# Side-chain swaps in a minibinder against a PilT domain-containing protein

The binder covered a largely helical surface of a PilT domain-containing protein from Chromatiaceae, where nonpolar side chains lay among polar ones and short stretches of loop. The binder was a helical protein of 94 residues that faced this surface with its second and third helices.

Target sequence: MNPPLKTLFDISVLVDALTNAEHPAPESSAALTLAATGHITGYVCAATIESLHDLLARTHGYPGASAKLSALRAMLEIAPVDAEVIDSAMGLGWRYFDDALIHECARVNGLDRVISLNAPDFDAATLPVLAPGELLRQVQAAAA

Starting binder: GVEELRKEVEEVLAGLEEDAEDPKELKAQIEALMKVQFKIIFAKVETQEKVGETKDKKEKKEYKDALKELLAMLMATIKAAKALRERLKEIEAQ

All structures and binding effects here were predicted by computer, and none was measured in a lab. Each trial was compared with the parent sequence, meaning the best design up to that point.

## Trial 1: L to I at position 74, R to Q at position 85

On the binder's third helix, L74 grazed target T33 and R85 grazed target T37. Swapping both was expected to hurt binding. The variant had no reliable docked position, which such faint original contacts did little to explain.

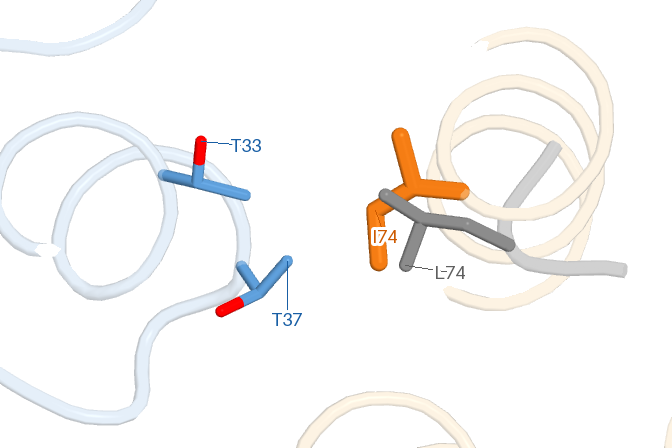
L to I at position 74 near target T33 and T37, with the old side chain gray, the new one orange and target residues blue. Dashes in these pictures mark polar contacts in a single prediction; the description keeps to bonds found in a majority of the models.

## Trial 2: F to M at position 38, Q to S at position 48

On the binder's second helix, F38 lay against target L34, H39, V139, Q140 and A143, while Q48 rested on target P26. These swaps were expected to help greatly, and both entered the parent sequence.

M38 kept L34, H39 and V139, and S48 still met P26. Flexible methionine may have fitted better than a rigid ring, or small serine may have let the helix settle closer.

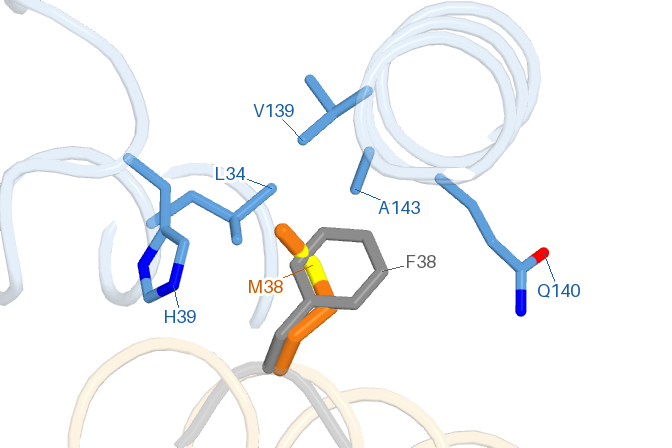
F to M at position 38, with target L34, H39, V139, Q140 and A143.

## Trial 3: M to Q at position 34, I to Y at position 41

Binder M34 leaned on target H39 and made a backbone hydrogen bond with it. Binder I41 sat against target A30, T33 and L34. The pair was expected to hurt badly, and no trustworthy complex emerged. Tyrosine was plausibly too bulky for the patch that isoleucine had filled.

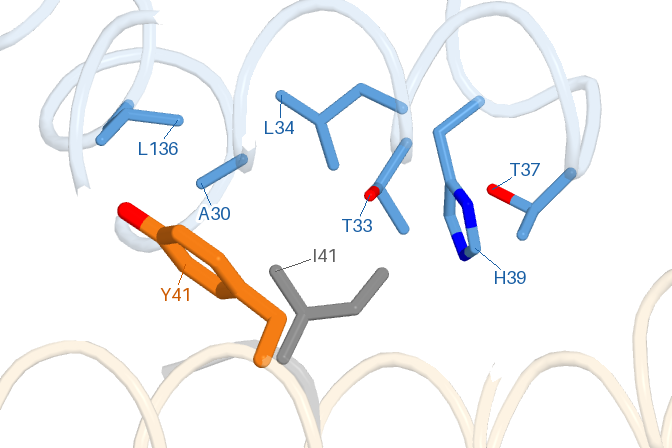
I to Y at position 41, with target A30, T33, L34, T37, H39 and L136.

## Trial 4: F to D at position 42, G to E at position 52

Binder F42 covered target L136 and Q140, whereas G52 had no lasting contact. The acidic replacements were expected to hurt severely, leaving the binder's placement uncertain. Putting a charged aspartate beside a leucine probably cost more in lost hydration than it returned.

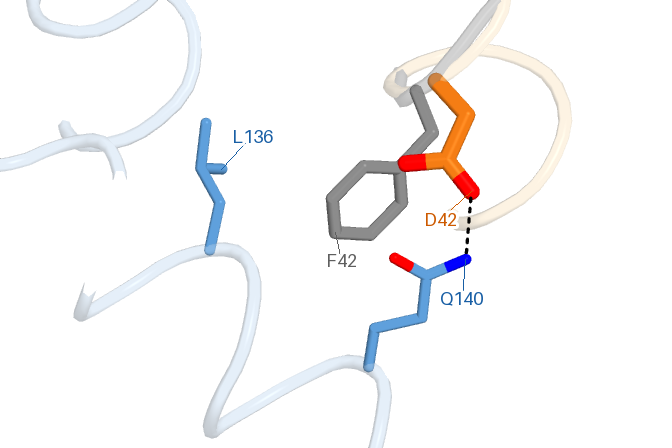
F to D at position 42, with target L136 and Q140.

## Trial 5: M to F at position 38, E to R at position 49

Binder M38 touched target L34, H39 and V139, and binder E49 sat near the similarly charged target E27. This combination was expected to hurt.

R49 formed a salt bridge with E27, and F38 regained Q140 and A143. Binder V45 also reached target L136. Around target H39, binder Q37 traded packing for a hydrogen bond, and binder M34 lost its backbone bond. The returning ring may have shifted the helix unfavorably, though arginine could have shared the blame.

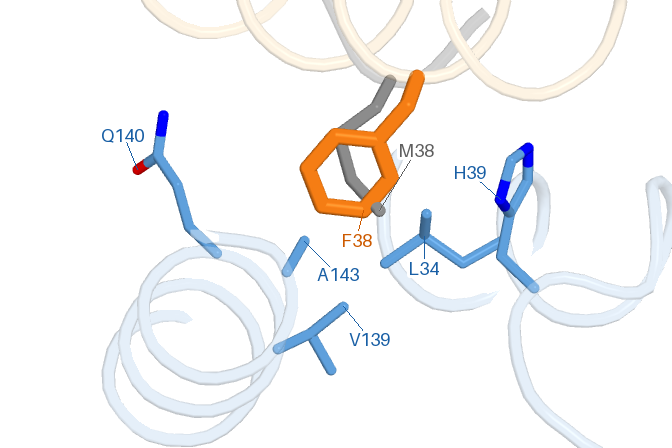
M to F at position 38, with target L34, H39, V139, Q140 and A143.

## Trial 6: S to Y at position 48, E to R at position 49

Binder S48 rested on target P26, next to the like-charge pairing of binder E49 and target E27. Changing both was expected to hurt a great deal.

Y48 still touched P26, and R49 again bridged to E27, so the contacts did not account for the loss. Tyrosine may have crowded this end of the site, or arginine may have been a poor fit.

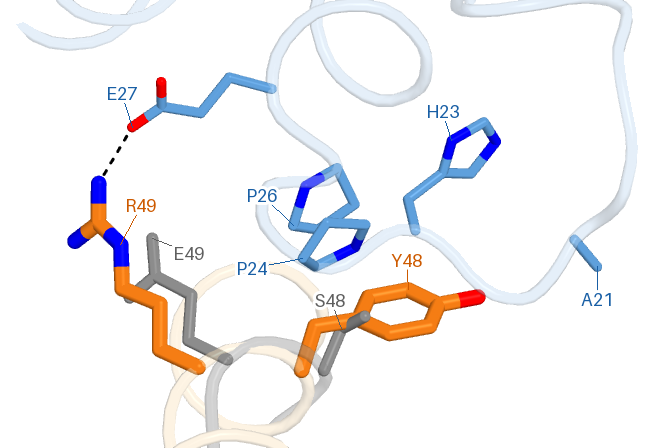
S to Y at position 48 and E to R at position 49, with target A21, H23, P24, P26 and E27.

## Trial 7: E to R at position 31, I to A at position 41, F to W at position 42

Binder E31 touched target M1, I41 met target A30, T33 and L34, and F42 met target L136 and Q140. Together the swaps were expected to hurt heavily, and the binder could not be placed with confidence. Alanine may have left a hollow just where the neighboring tryptophan added awkward bulk.

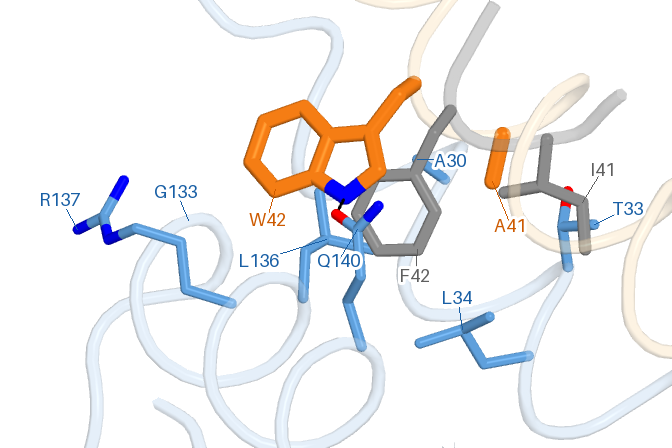
F to W at position 42 and I to A at position 41, with target A30, T33, L34, G133, L136, R137 and Q140.

## Trial 8: M to Q at position 34, F to M at position 42, S to Q at position 48

In the parent sequence, M34 engaged target H39, F42 covered target L136 and Q140, and S48 met target P26. These swaps were expected to make little difference, and the parent sequence stayed.

Q34 preserved the H39 contacts and hydrogen-bonded to the backbone of target T37 and G38. Q48 kept P26, but M42 retained only Q140, and binder M38 lost H39 and V139. Gains and losses may have cancelled. Since Q34 was tolerated here, Y41 became the likelier culprit in trial 3.

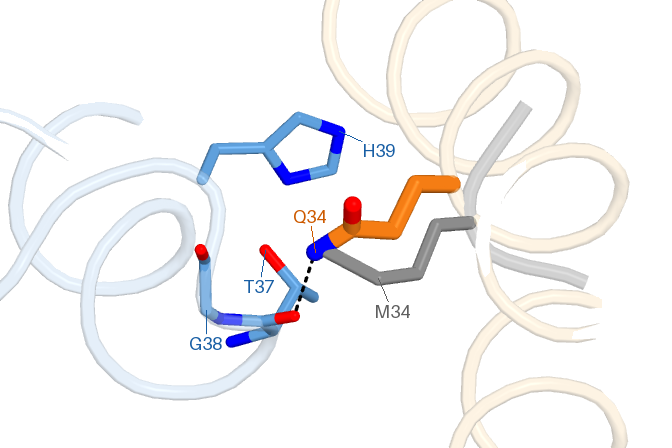
M to Q at position 34, with target T37, G38 and H39.

## Trial 9: M to V at position 38, G to Q at position 52, R to H at position 85

Binder M38 lay against target L34, H39 and V139, G52 had no steady partner, and R85 brushed target T37. The set was expected to hurt sharply and yielded no dependable binding arrangement. Valine, shorter and less suited to helices, may have failed to fill methionine's space, although its effect was not isolated.

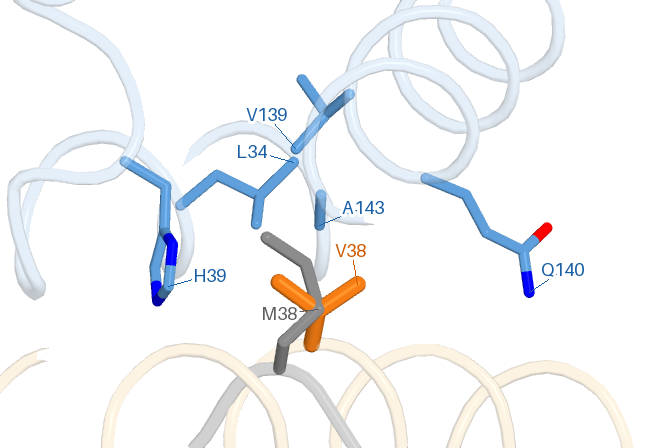
M to V at position 38, with target L34, H39, V139, Q140 and A143.

## Trial 10: E to N at position 31, F to M at position 42, K to Q at position 44

Binder E31 touched target M1, F42 lay on target L136 and Q140, and K44 made no consistent contact. The swaps were expected to help, and all three were carried forward.

N31 stayed on M1, M42 touched just Q140, and Q44 remained free of the target. These contacts offered no clear explanation. M42 had also appeared in the neutral trial 8, so it could not claim the gain alone.

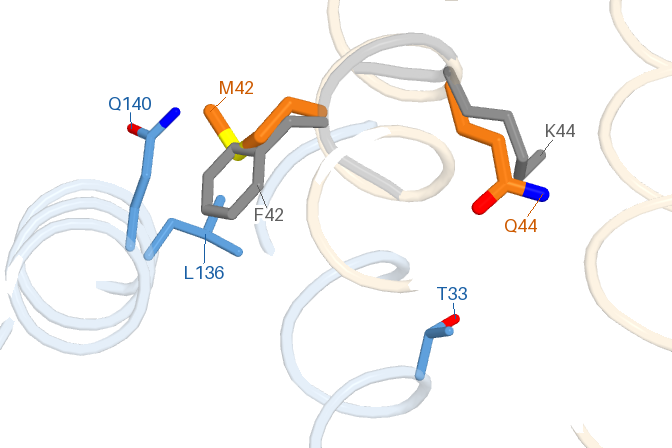
F to M at position 42 and K to Q at position 44, with target T33, L136 and Q140.

## Trial 11: M to T at position 38, I to K at position 78

Binder M38 now contacted target L34, V139 and Q140, while I78 sat against target T37. Replacing them was expected to hurt markedly.

T38 only skimmed H39, V139, Q140 and A143, and K78 only skimmed A36 and T37. Binder I41 also lost target L34. Trading nonpolar side chains for a short polar one and a charged one apparently loosened the packing of both helices.

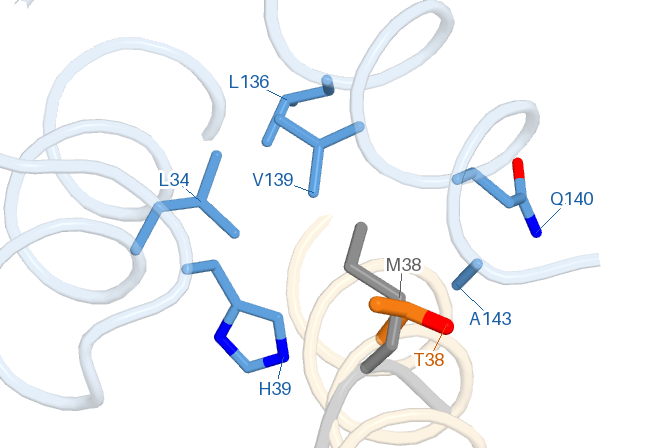
M to T at position 38, with target L34, H39, L136, V139, Q140 and A143.

## Trial 12: M to N at position 38, M to L at position 42

Both binder methionines touched target Q140, with M38 also reaching L34 and V139. This pair was expected to hurt badly, and no credible docking was found. Short, polar asparagine seemed a poor partner for leucine and valine, though the branched L42 may also have contributed.

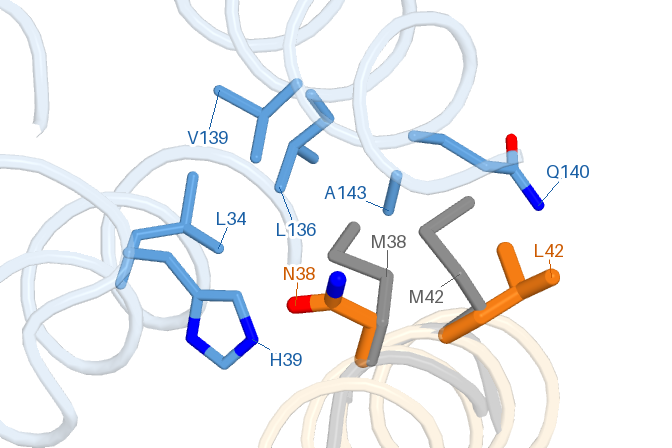
M to N at position 38 and M to L at position 42, overlaid on the earlier design's pose, with target L34, H39, L136, V139, Q140 and A143.

## Trial 13: N to V at position 31, M to Q at position 42

Binder N31 rested against target M1, and M42 against target Q140. The two swaps were expected to hurt by a wide margin.

V31 kept M1, but Q42 hardly reached Q140, and binder I41 lost target L34. Glutamine is about as long as methionine, so its polarity may have disturbed the packing nearby.

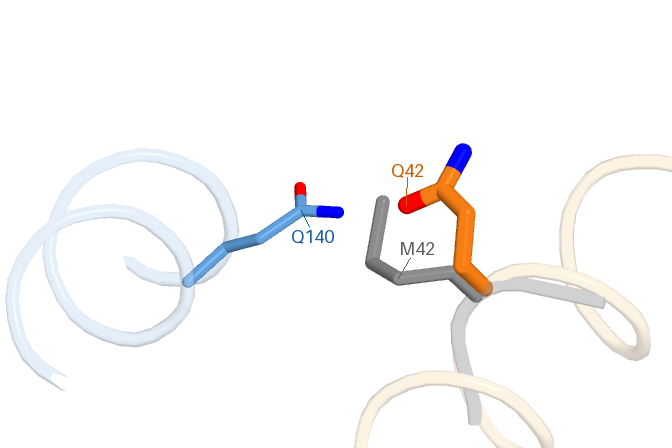
M to Q at position 42, with target Q140.

## Trial 14: E to K at position 49, I to L at position 78

Binder E49 still faced the negative charge of target E27, and I78 touched target T37. These swaps were expected to help, and both joined the parent sequence.

K49 formed a salt bridge with E27 and lay against both P26 and E27, a packing contact that arginine had not made. L78 kept T37, binder R85 gained a hydrogen bond to the T37 backbone, and binder Q37 lost H39. Turning repulsion into attraction probably contributed, but leucine may also have seated the third helix better.

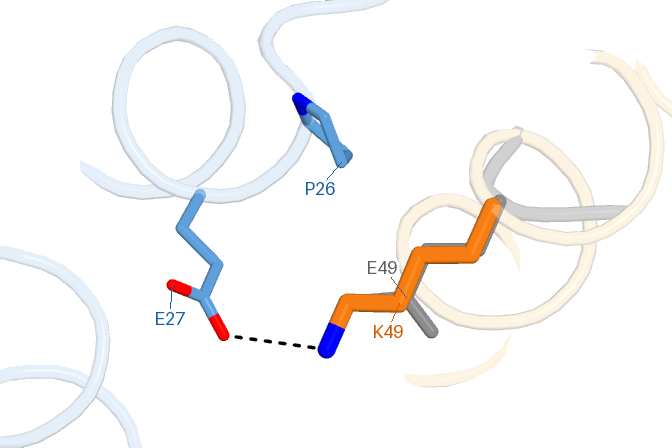
E to K at position 49, with target P26 and E27.

## Trial 15: Q to T at position 37, L to Y at position 78

Binder Q37 and L78 both pressed on target T37. Exchanging them was expected to hurt.

The binder's new threonine touched target T37 and H39, and binder M38 regained H39 and V139. Y78, however, merely brushed A36 and T37. The ring may have fitted poorly enough to outweigh the added contacts.

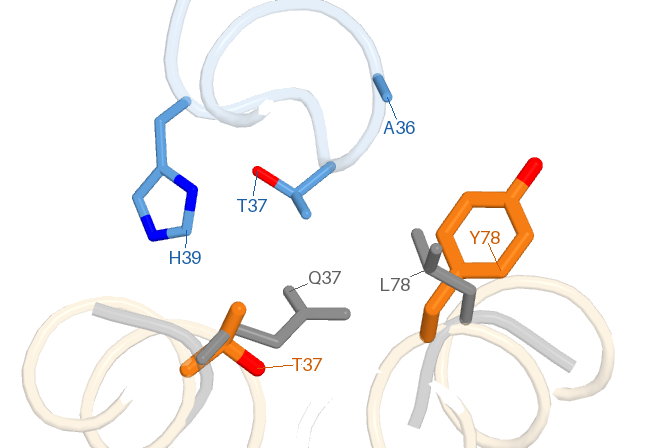
Q to T at position 37 and L to Y at position 78, with target A36, T37 and H39.

## Trial 16: M to R at position 42, R to L at position 85

Binder M42 contacted target Q140, and R85 hydrogen-bonded to the backbone of target T37. The swaps were expected to hurt severely, and the model gave no convincing complex. Leucine's side chain could not supply that bond, and R42 likely brought charge into a partly nonpolar area.

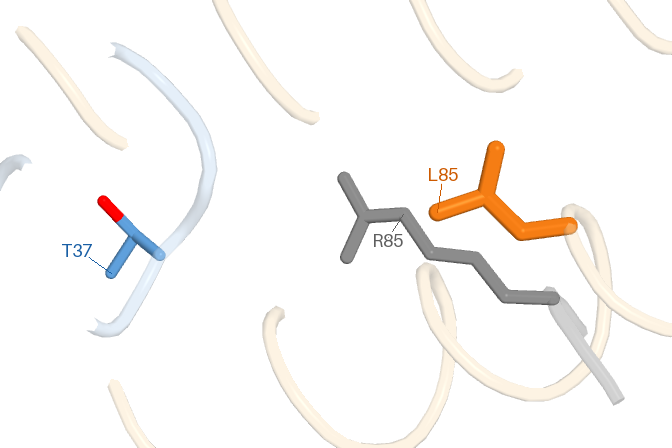
M to R at position 42, with target Q140.

## The overall best design

The best design came from trial 14 and included the swaps from trials 2 and 10. It had a confidently modelled interface and was predicted to bind far better than the start.

Final binder: GVEELRKEVEEVLAGLEEDAEDPKELKAQINALMKVQMKIIMAQVETSKKVGETKDKKEKKEYKDALKELLAMLMATLKAAKALRERLKEIEAQ

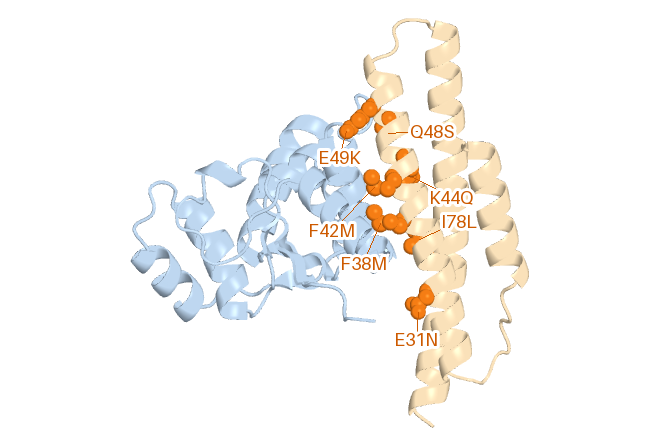
The final complex, with the target pale blue, the binder pale orange and side chains that differ from the start as orange spheres.

## What this target wants from a binder

The predictions favored nonpolar side chains of moderate size at the center: binder I41 against target A30, T33 and L34, M38 against L34 and Q140, and M42 against Q140. At one end, binder V45 and a small S48 met target P26, while K49 paired with E27. At the other, methionine or glutamine at binder position 34 engaged target H39. Binder Q37, L78 and R85 gathered around target T37, with L74 on T33.

The predictions disfavored designs with short or polar residues at position 38, tyrosine or alanine at 41, charged or polar residues at 42, tyrosine at 48, lysine or tyrosine at 78, or any tested replacement of R85. Because swaps always came in groups, these remained inferences about individual positions. Fit appeared to matter more than added contacts, and a salt bridge to E27 did not by itself ensure better predicted binding.